# Mutating a nanobody against a streptococcal substrate-binding protein

The target, a Streptococcus branched-chain amino acid ABC transporter substrate-binding protein or one domain of it: MAVNDFNTIDAIGTNQEGDLTLLIADHLDWRDEKKHLLILQTKINRYLDFIQDEEYKEYFEGEFSQFIIDIHFQFGWSENCRKFLKQVVEITKPLNIIIRIETDV

The starting nanobody: QVQLVESGGGLVQAGGTLKLSCAASGSIIPIADLAWYRQAPGKQRELVASILSEEVIGYADSVKGRFTISKDNAENTLYLRMNSLKPEDTAVYYCKASLLLSTGYYSYWGQGTQVTVSS

In silico complex, binder last:
Amino acid sequence: MAVNDFNTIDAIGTNQEGDLTLLIADHLDWRDEKKHLLILQTKINRYLDFIQDEEYKEYFEGEFSQFIIDIHFQFGWSENCRKFLKQVVEITKPLNIIIRIETDV
Amino acid sequence: QVQLVESGGGLVQAGGTLKLSCAASGSIIPIADLAWYRQAPGKQRELVASILSEEVIGYADSVKGRFTISKDNAENTLYLRMNSLKPEDTAVYYCKASLLLSTGYYSYWGQGTQVTVSS
């Protein structure tokens, strides 16, 4: 389960505030930045579909008012990735979806 | 509004081949995240294959090596070539286009085309 596996949610759970939290595990380095960004965009689209189509309701009861997509970058993130995710944040904000970034480096 | 229309489904014997087409009404094929999904009776809809670019293509494990997703930007059409068909491939197949634009996230579904694989 990882960023280049478009059929999975890498991890899902709830936080202490009751938000639904979804993890993207990004294990890719940045040697091929253009391809990496397209992979990440595809993975994010699947997560947005999972949330908007309410697929989480097969595993979790109740209503959620806020969702968190937590992206964990094993090899950090590039300047172009930062610019891309800034645009994603603007798109997801009206949907009550928060993008969070964590890095190993 | 974008409309997606699938075609190419039908009845085929196991081991056979089908090619599905998804024609789009707008010029979205070059820029959209494109996918084929399928839904068998009593099952959830599942992702079969996706293509964002020639370098970013994904397949479900159950179809790897047998199915090929492709697109033709000039024809504004998405394809799924299905080889070595099995009875478990029987489902309604849907195309989906997703657009992540500065104005929002937009998804469009086709109406579906039936694929039936007899043993």

The site is mostly helical, centered on the target's Leu38 to Glu58, with Ile91 and the loop residues Phe6 and Asn7 nearby. Numbering is sequential along each chain, not by an antibody scheme. All structures and binding effects here are computed predictions, not experimental findings. Each variant is built on and compared with the best design so far, the parent.

## p.Glu55Trp/p.Leu100Phe

If we introduce p.Glu55Trp/p.Leu100Phe, predicted binding becomes far looser. In the parent, CDR2's Glu55 lies near the like-charged target Asp32, and CDR3's Leu100 packs against target Gln41, Phe84 and Ile91. The variant has no reliable pose. Removing a repulsion could help, but either aromatic replacement may be too bulky.

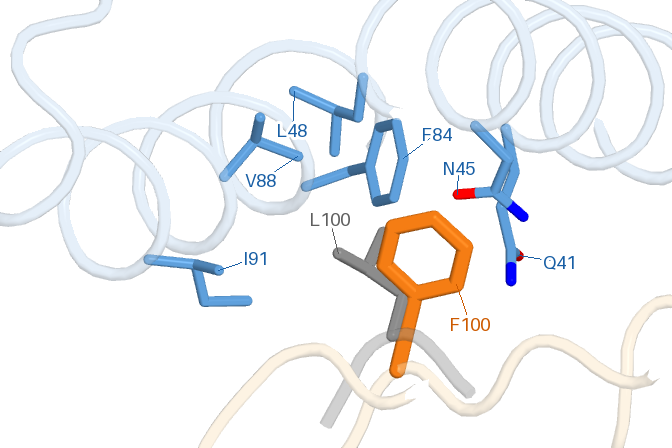
p.Leu100Phe overlaid on the parent's pose near target Gln41, Phe84 and Ile91, with the old side chain gray, the new orange and the target's residues blue. The close-ups each come from a single predicted structure, whose polar contacts are dashed; only those that persist from model to model count as bonds in the text.

## p.Asp33Gln/p.Gly104Tyr

The predicted interface for p.Asp33Gln/p.Gly104Tyr is much worse than the parent's. CDR1's Asp33 hydrogen-bonds to target Asn45 and forms a salt bridge with Arg46, while CDR3's Gly104 only grazes target Ile91. With no dependable pose, we cannot separate the effect of glutamine from that of replacing a flexible glycine with a large ring.

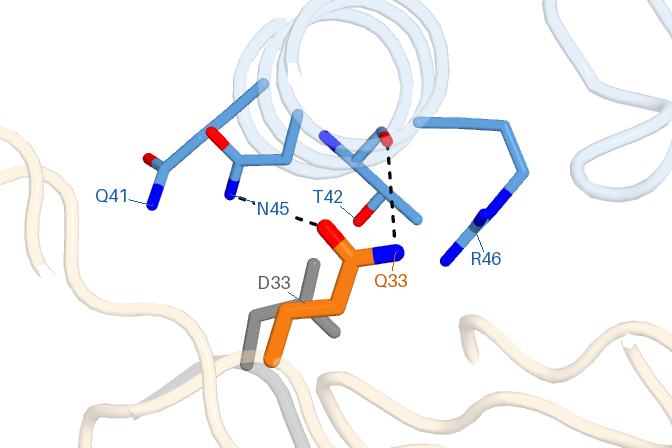
p.Asp33Gln beside target Asn45 and Arg46.

## p.Leu100Phe/p.Tyr105Lys

The computed effect of p.Leu100Phe/p.Tyr105Lys on binding is strongly unfavorable. The parent's Tyr105, in CDR3, packs against target Asn45 and Leu48 and hydrogen-bonds to Asp49 and the Asn45 backbone. Lysine might pair with that aspartate but lacks the ring, and the binder's Leu100 grows at the same time. No convincing placement emerges.

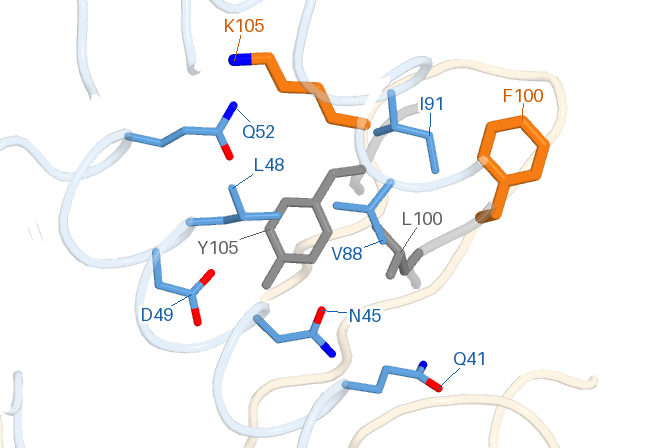
p.Leu100Phe/p.Tyr105Lys overlaid on the parent's pose near target Asn45, Leu48, Asp49 and Ile91.

## p.Val56Leu

The complex bearing p.Val56Leu is predicted to be far looser than the parent's. CDR2's Val56 rests on a hydrophobic patch of target Phe6, Leu38 and Ile39. Leucine keeps that chemistry, yet its pose is uncertain, so the longer side chain may fit poorly in this parent's arrangement.

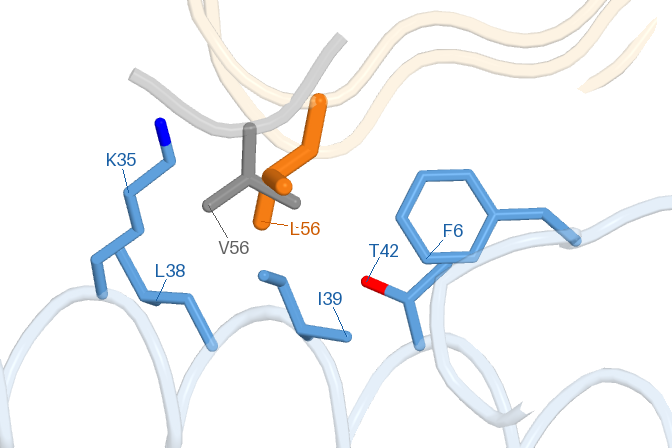
p.Val56Leu beside target Phe6, Leu38 and Ile39.

## p.Leu100His/p.Leu101Ile

With p.Leu100His/p.Leu101Ile, we see much weaker predicted binding. The binder's Leu100 sits against a largely nonpolar target surface, whereas Leu101 merely brushes target Ile91. The variant cannot be placed reliably. A polar histidine is the more plausible cause, though this pair does not isolate it.

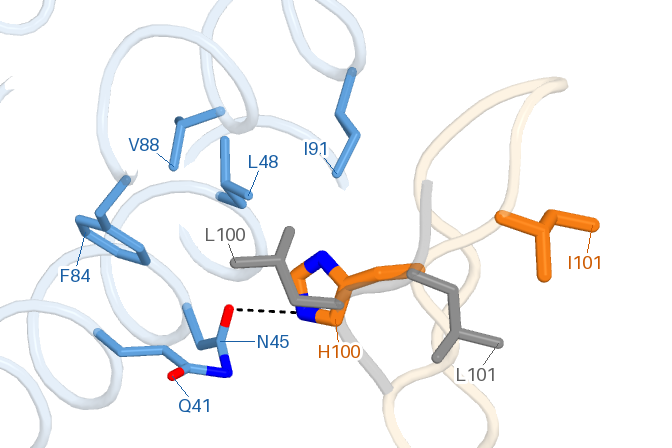
p.Leu100His/p.Leu101Ile near target Gln41, Phe84 and Ile91.

## p.Ser53His/p.Leu101Pro

For p.Ser53His/p.Leu101Pro, the modelled interface falls far below the parent's. CDR2's Ser53 scarcely reaches target Leu38, and the binder's Leu101 is similarly peripheral, so lost contacts do not explain the uncertain pose. Histidine could crowd the interface, or proline could distort CDR3.

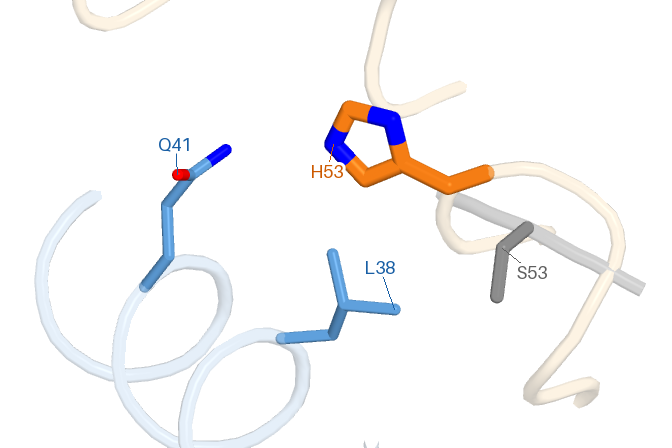
p.Ser53His beside target Leu38 and Gln41.

## p.Asp33Tyr/p.Tyr105Lys

The predicted effect of p.Asp33Tyr/p.Tyr105Lys is very unfavorable. Both original residues engage target Asn45, with the binder's Asp33 also holding target Arg46 and its Tyr105 holding target Asp49. Changing both disturbs two neighboring attachments to one helix, and no trustworthy pose remains.

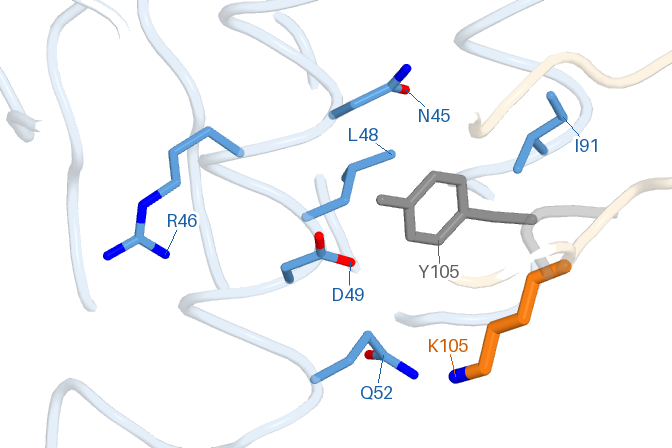
p.Tyr105Lys beside target Asn45, Leu48 and Asp49.

## p.Gly58Leu/p.Tyr105His

The complex with p.Gly58Leu/p.Tyr105His is likely much looser than the parent's. CDR2's Gly58 just meets target Phe6, and there may be no room for leucine. At binder position 105, histidine retains a ring but may fall short of tyrosine's hydrogen-bond partners. The unresolved pose leaves both explanations open.

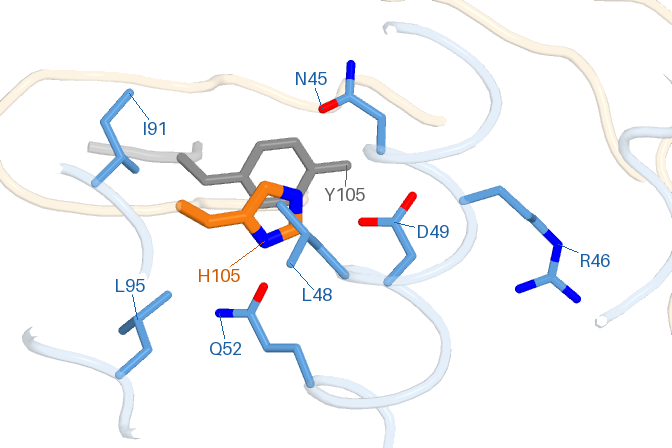
p.Tyr105His beside target Asn45, Leu48 and Asp49.

## p.Asp33Tyr/p.Lys96Ile

Introducing p.Asp33Tyr/p.Lys96Ile sharply loosens predicted binding. The parent has salt bridges from Asp33 to target Arg46 and from CDR3's Lys96 to target Asp49. Neither replacement can form one, and the variant finds no credible pose. Lost charge pairing or tyrosine's bulk could be responsible.

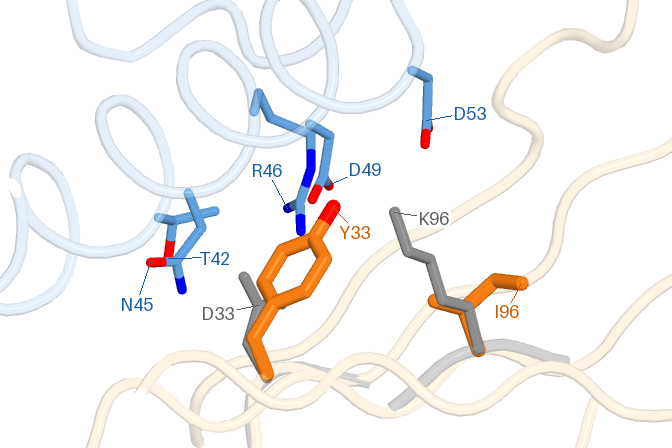
p.Asp33Tyr/p.Lys96Ile overlaid on the parent's pose near target Asn45, Arg46 and Asp49.

## p.Tyr59Phe/p.Leu101Ile

The predicted interface for p.Tyr59Phe/p.Leu101Ile is about equal to the parent's. Before and after, CDR2 position 59 only skims target Asn7, and binder position 101 only skims target Ile91. Framework Gln44 stops packing against target Glu58, at no evident cost. The parent is kept, and the tolerance of Ile101 points toward histidine as the problem in p.Leu100His/p.Leu101Ile.

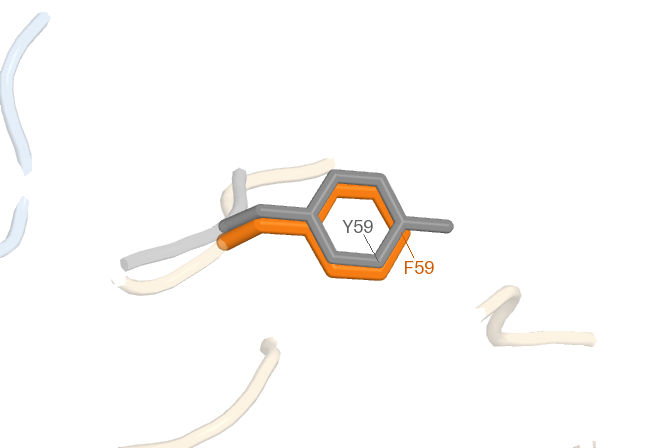
p.Tyr59Phe, with no target residue close enough to draw.

## p.Tyr105Gln

On its own, p.Tyr105Gln has a strongly unfavorable predicted effect. Glutamine can hydrogen-bond, but it lacks the broad ring that the binder's Tyr105 lays against target Asn45 and Leu48, and the pose becomes unreliable. Together with the lysine and histidine variants, this suggests that the position needs tyrosine's combination of packing surface and reach.

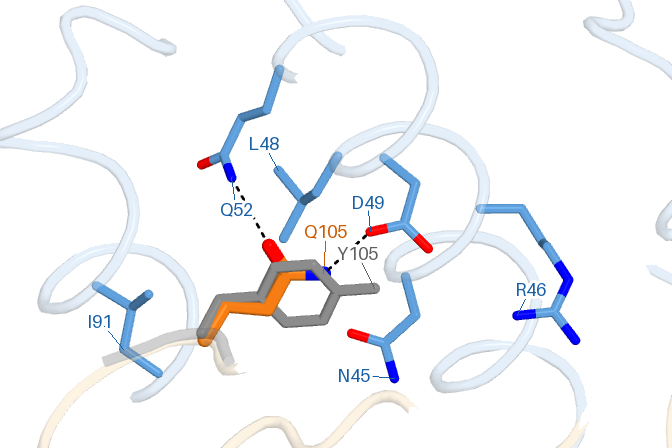
p.Tyr105Gln beside target Asn45, Leu48 and Asp49.

## p.Ser50Gly

The complex bearing p.Ser50Gly is likely looser than the parent's. CDR2's Ser50 makes only faint contact with target Phe6 and Thr42, which hardly explains why the variant lacks a secure pose. Glycine may leave a gap or make the backbone too flexible.

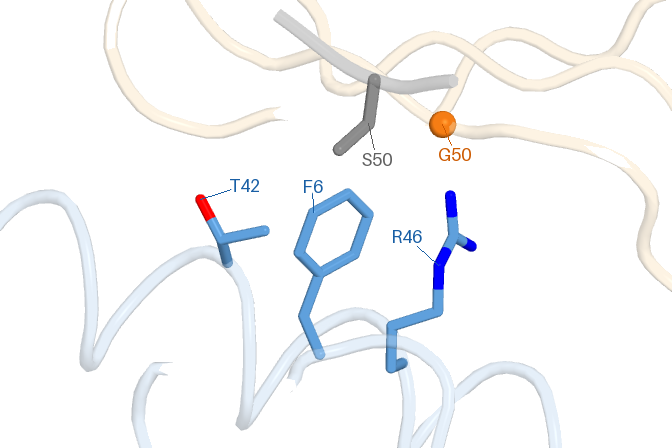
p.Ser50Gly beside target Phe6, Thr42 and Arg46.

## p.Asp33Leu

If we introduce p.Asp33Leu, predicted binding tightens, and this variant becomes the parent. Leucine gives up the hydrogen bond to target Asn45 and the salt bridge with Arg46, and packs against Asn45 instead. Burying a carboxylate costs it its surrounding water, so a medium-sized nonpolar residue may suit this spot better. The lost salt bridge alone therefore seems not to explain the earlier glutamine and tyrosine variants.

Contacts also shift elsewhere. The binder's Tyr37 gains a hydrogen bond to target Glu55, and its Ser50 and Gly58 backbone gain bonds to target Asn7. The binder loses Gln44's hydrogen bond to target Glu58, Leu52's packing against target Gln41 and Val56's against target Leu38.

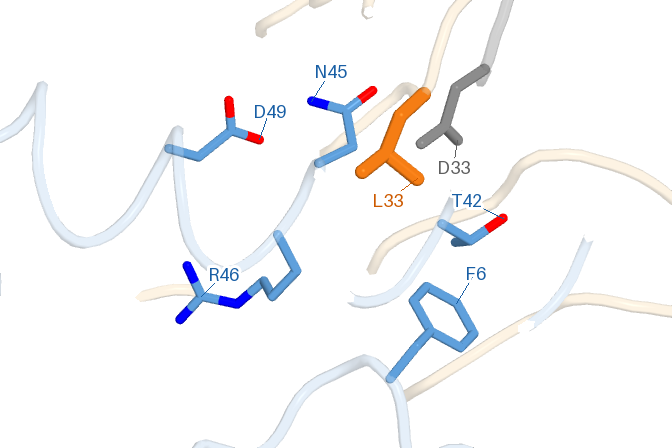
p.Asp33Leu beside target Thr42, Asn45 and Arg46.

## p.Ser50Leu/p.Ser102Pro

The modelled interface for p.Ser50Leu/p.Ser102Pro is better than the parent's, and both mutations are carried forward. The binder's Ser50 packed against target Phe6 and hydrogen-bonded to Asn7, and leucine keeps only the packing. In CDR3, Ser102 grazed target Gln87 and Ile91, while proline grazes only Ile91.

The backbone hydrogen bond to target Asn7 passes from the binder's Gly58 to Tyr59, and its Leu100 loses a backbone bond to target Gln41 and packing against Ile44. The contacts do not readily explain the gain. Leucine may fill space beside target Phe6, consistent with the glycine result, or proline may stiffen the loop.

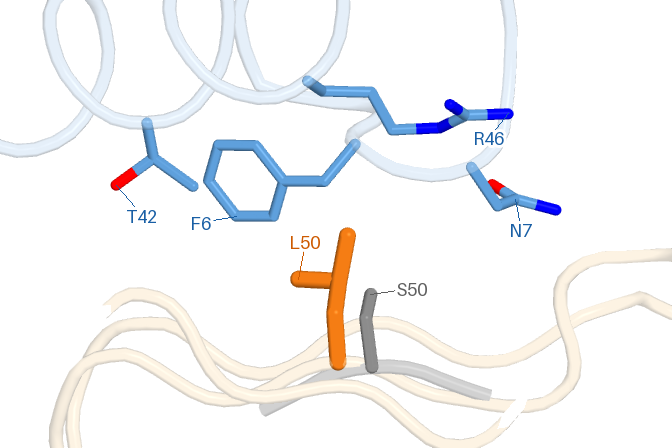
p.Ser50Leu beside target Phe6, Asn7 and Arg46.

## p.Leu101Val

The computed effect of p.Leu101Val on binding is essentially nil, so the parent stays. Valine, like leucine, hardly reaches target Ile91, although the binder's neighboring Leu100 picks up packing against target Leu48. Position 101 appears to accept similar aliphatic residues without benefiting from them.

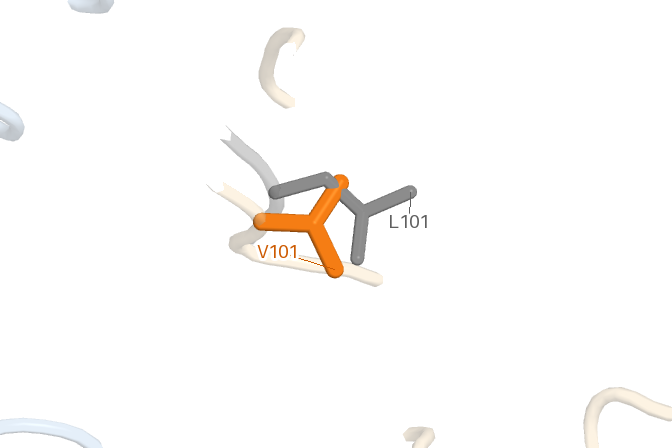
p.Leu101Val, with no target residue close enough to draw.

## p.Leu100His

The complex carrying p.Leu100His is predicted to be far looser than the parent's. Here the binder's Leu100 packs against target Asn45 and Ile91, and histidine leaves no well-supported pose. Since the phenylalanine variants also fared badly, albeit with other mutations, the spot may favor an aliphatic shape over a flat ring.

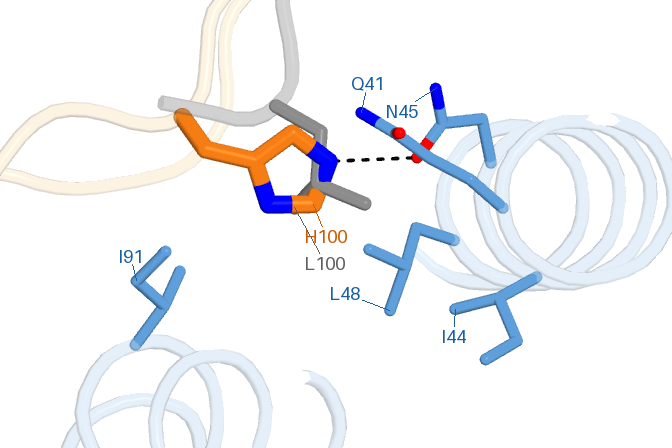
p.Leu100His beside target Asn45, Leu48 and Ile91.

## p.Leu52Lys/p.Val56Leu

With p.Leu52Lys/p.Val56Leu, we see tighter predicted binding, and both mutations are kept. CDR2's Leu52 packed against target Leu38, whereas lysine packs against Thr42 without forming a salt bridge. The binder's Val56 covered target Phe6, Leu38 and Thr42, and leucine retains the first two. Its Leu33 and Leu50 now pack against target Arg46, and its Tyr37 against target Glu55.

Recall that p.Val56Leu alone was strongly unfavorable in the starting design. Lys52 may make room for it, or the intervening mutations may have shifted the interface. Neither member of this pair can be credited separately.

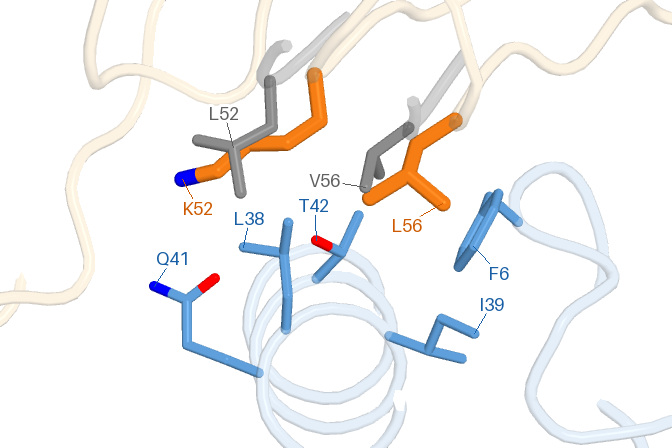
p.Leu52Lys/p.Val56Leu beside target Phe6, Leu38 and Thr42.

## What this target wants

The best design carries p.Asp33Leu/p.Ser50Leu/p.Leu52Lys/p.Val56Leu/p.Ser102Pro. It has a confidently modelled interface and is predicted to bind far better than the starting nanobody.

Its sequence: QVQLVESGGGLVQAGGTLKLSCAASGSIIPIALLAWYRQAPGKQRELVALIKSEELIGYADSVKGRFTISKDNAENTLYLRMNSLKPEDTAVYYCKASLLLPTGYYSYWGQGTQVTVSS

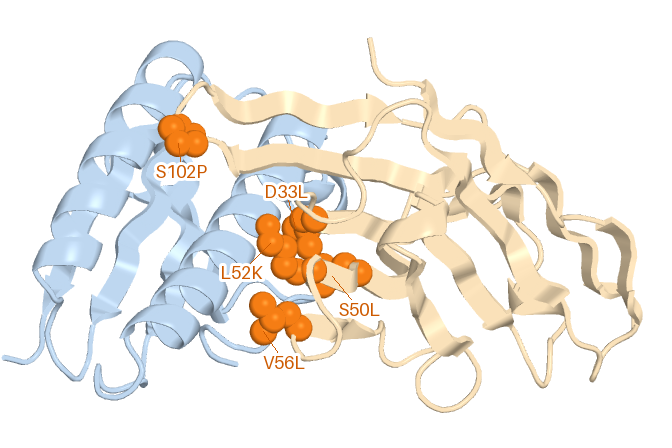
The final complex, with the target pale blue, the binder pale orange and side chains that differ from the start as orange spheres.

The predictions favor aliphatic packing along the target's central helix and beside Phe6. The binder's Leu33 covers target Asn45 and Arg46, its Leu50 covers Phe6 and Arg46, and its Leu56, paired with Lys52, covers Phe6 and Leu38. Its Leu100 lies against target Gln41, Ile44, Asn45, Leu48 and Ile91.

Polar groups complete the modelled interface. The binder's Tyr105 packs against target Leu48 and Gln52 and hydrogen-bonds to Asp49, its Lys96 forms salt bridges with Asp49 and Asp53, and its Ser98 hydrogen-bonds to Asn45 and Asp49. Framework Tyr37 and Gln44 add hydrogen bonds around target Glu55.

The predictions disfavor replacing the binder's Tyr105, putting histidine or probably any ring at position 100, and shrinking position 50 to glycine. Conservative changes at 59 and 101 offer little, and leucine at 56 is favored only in the right company.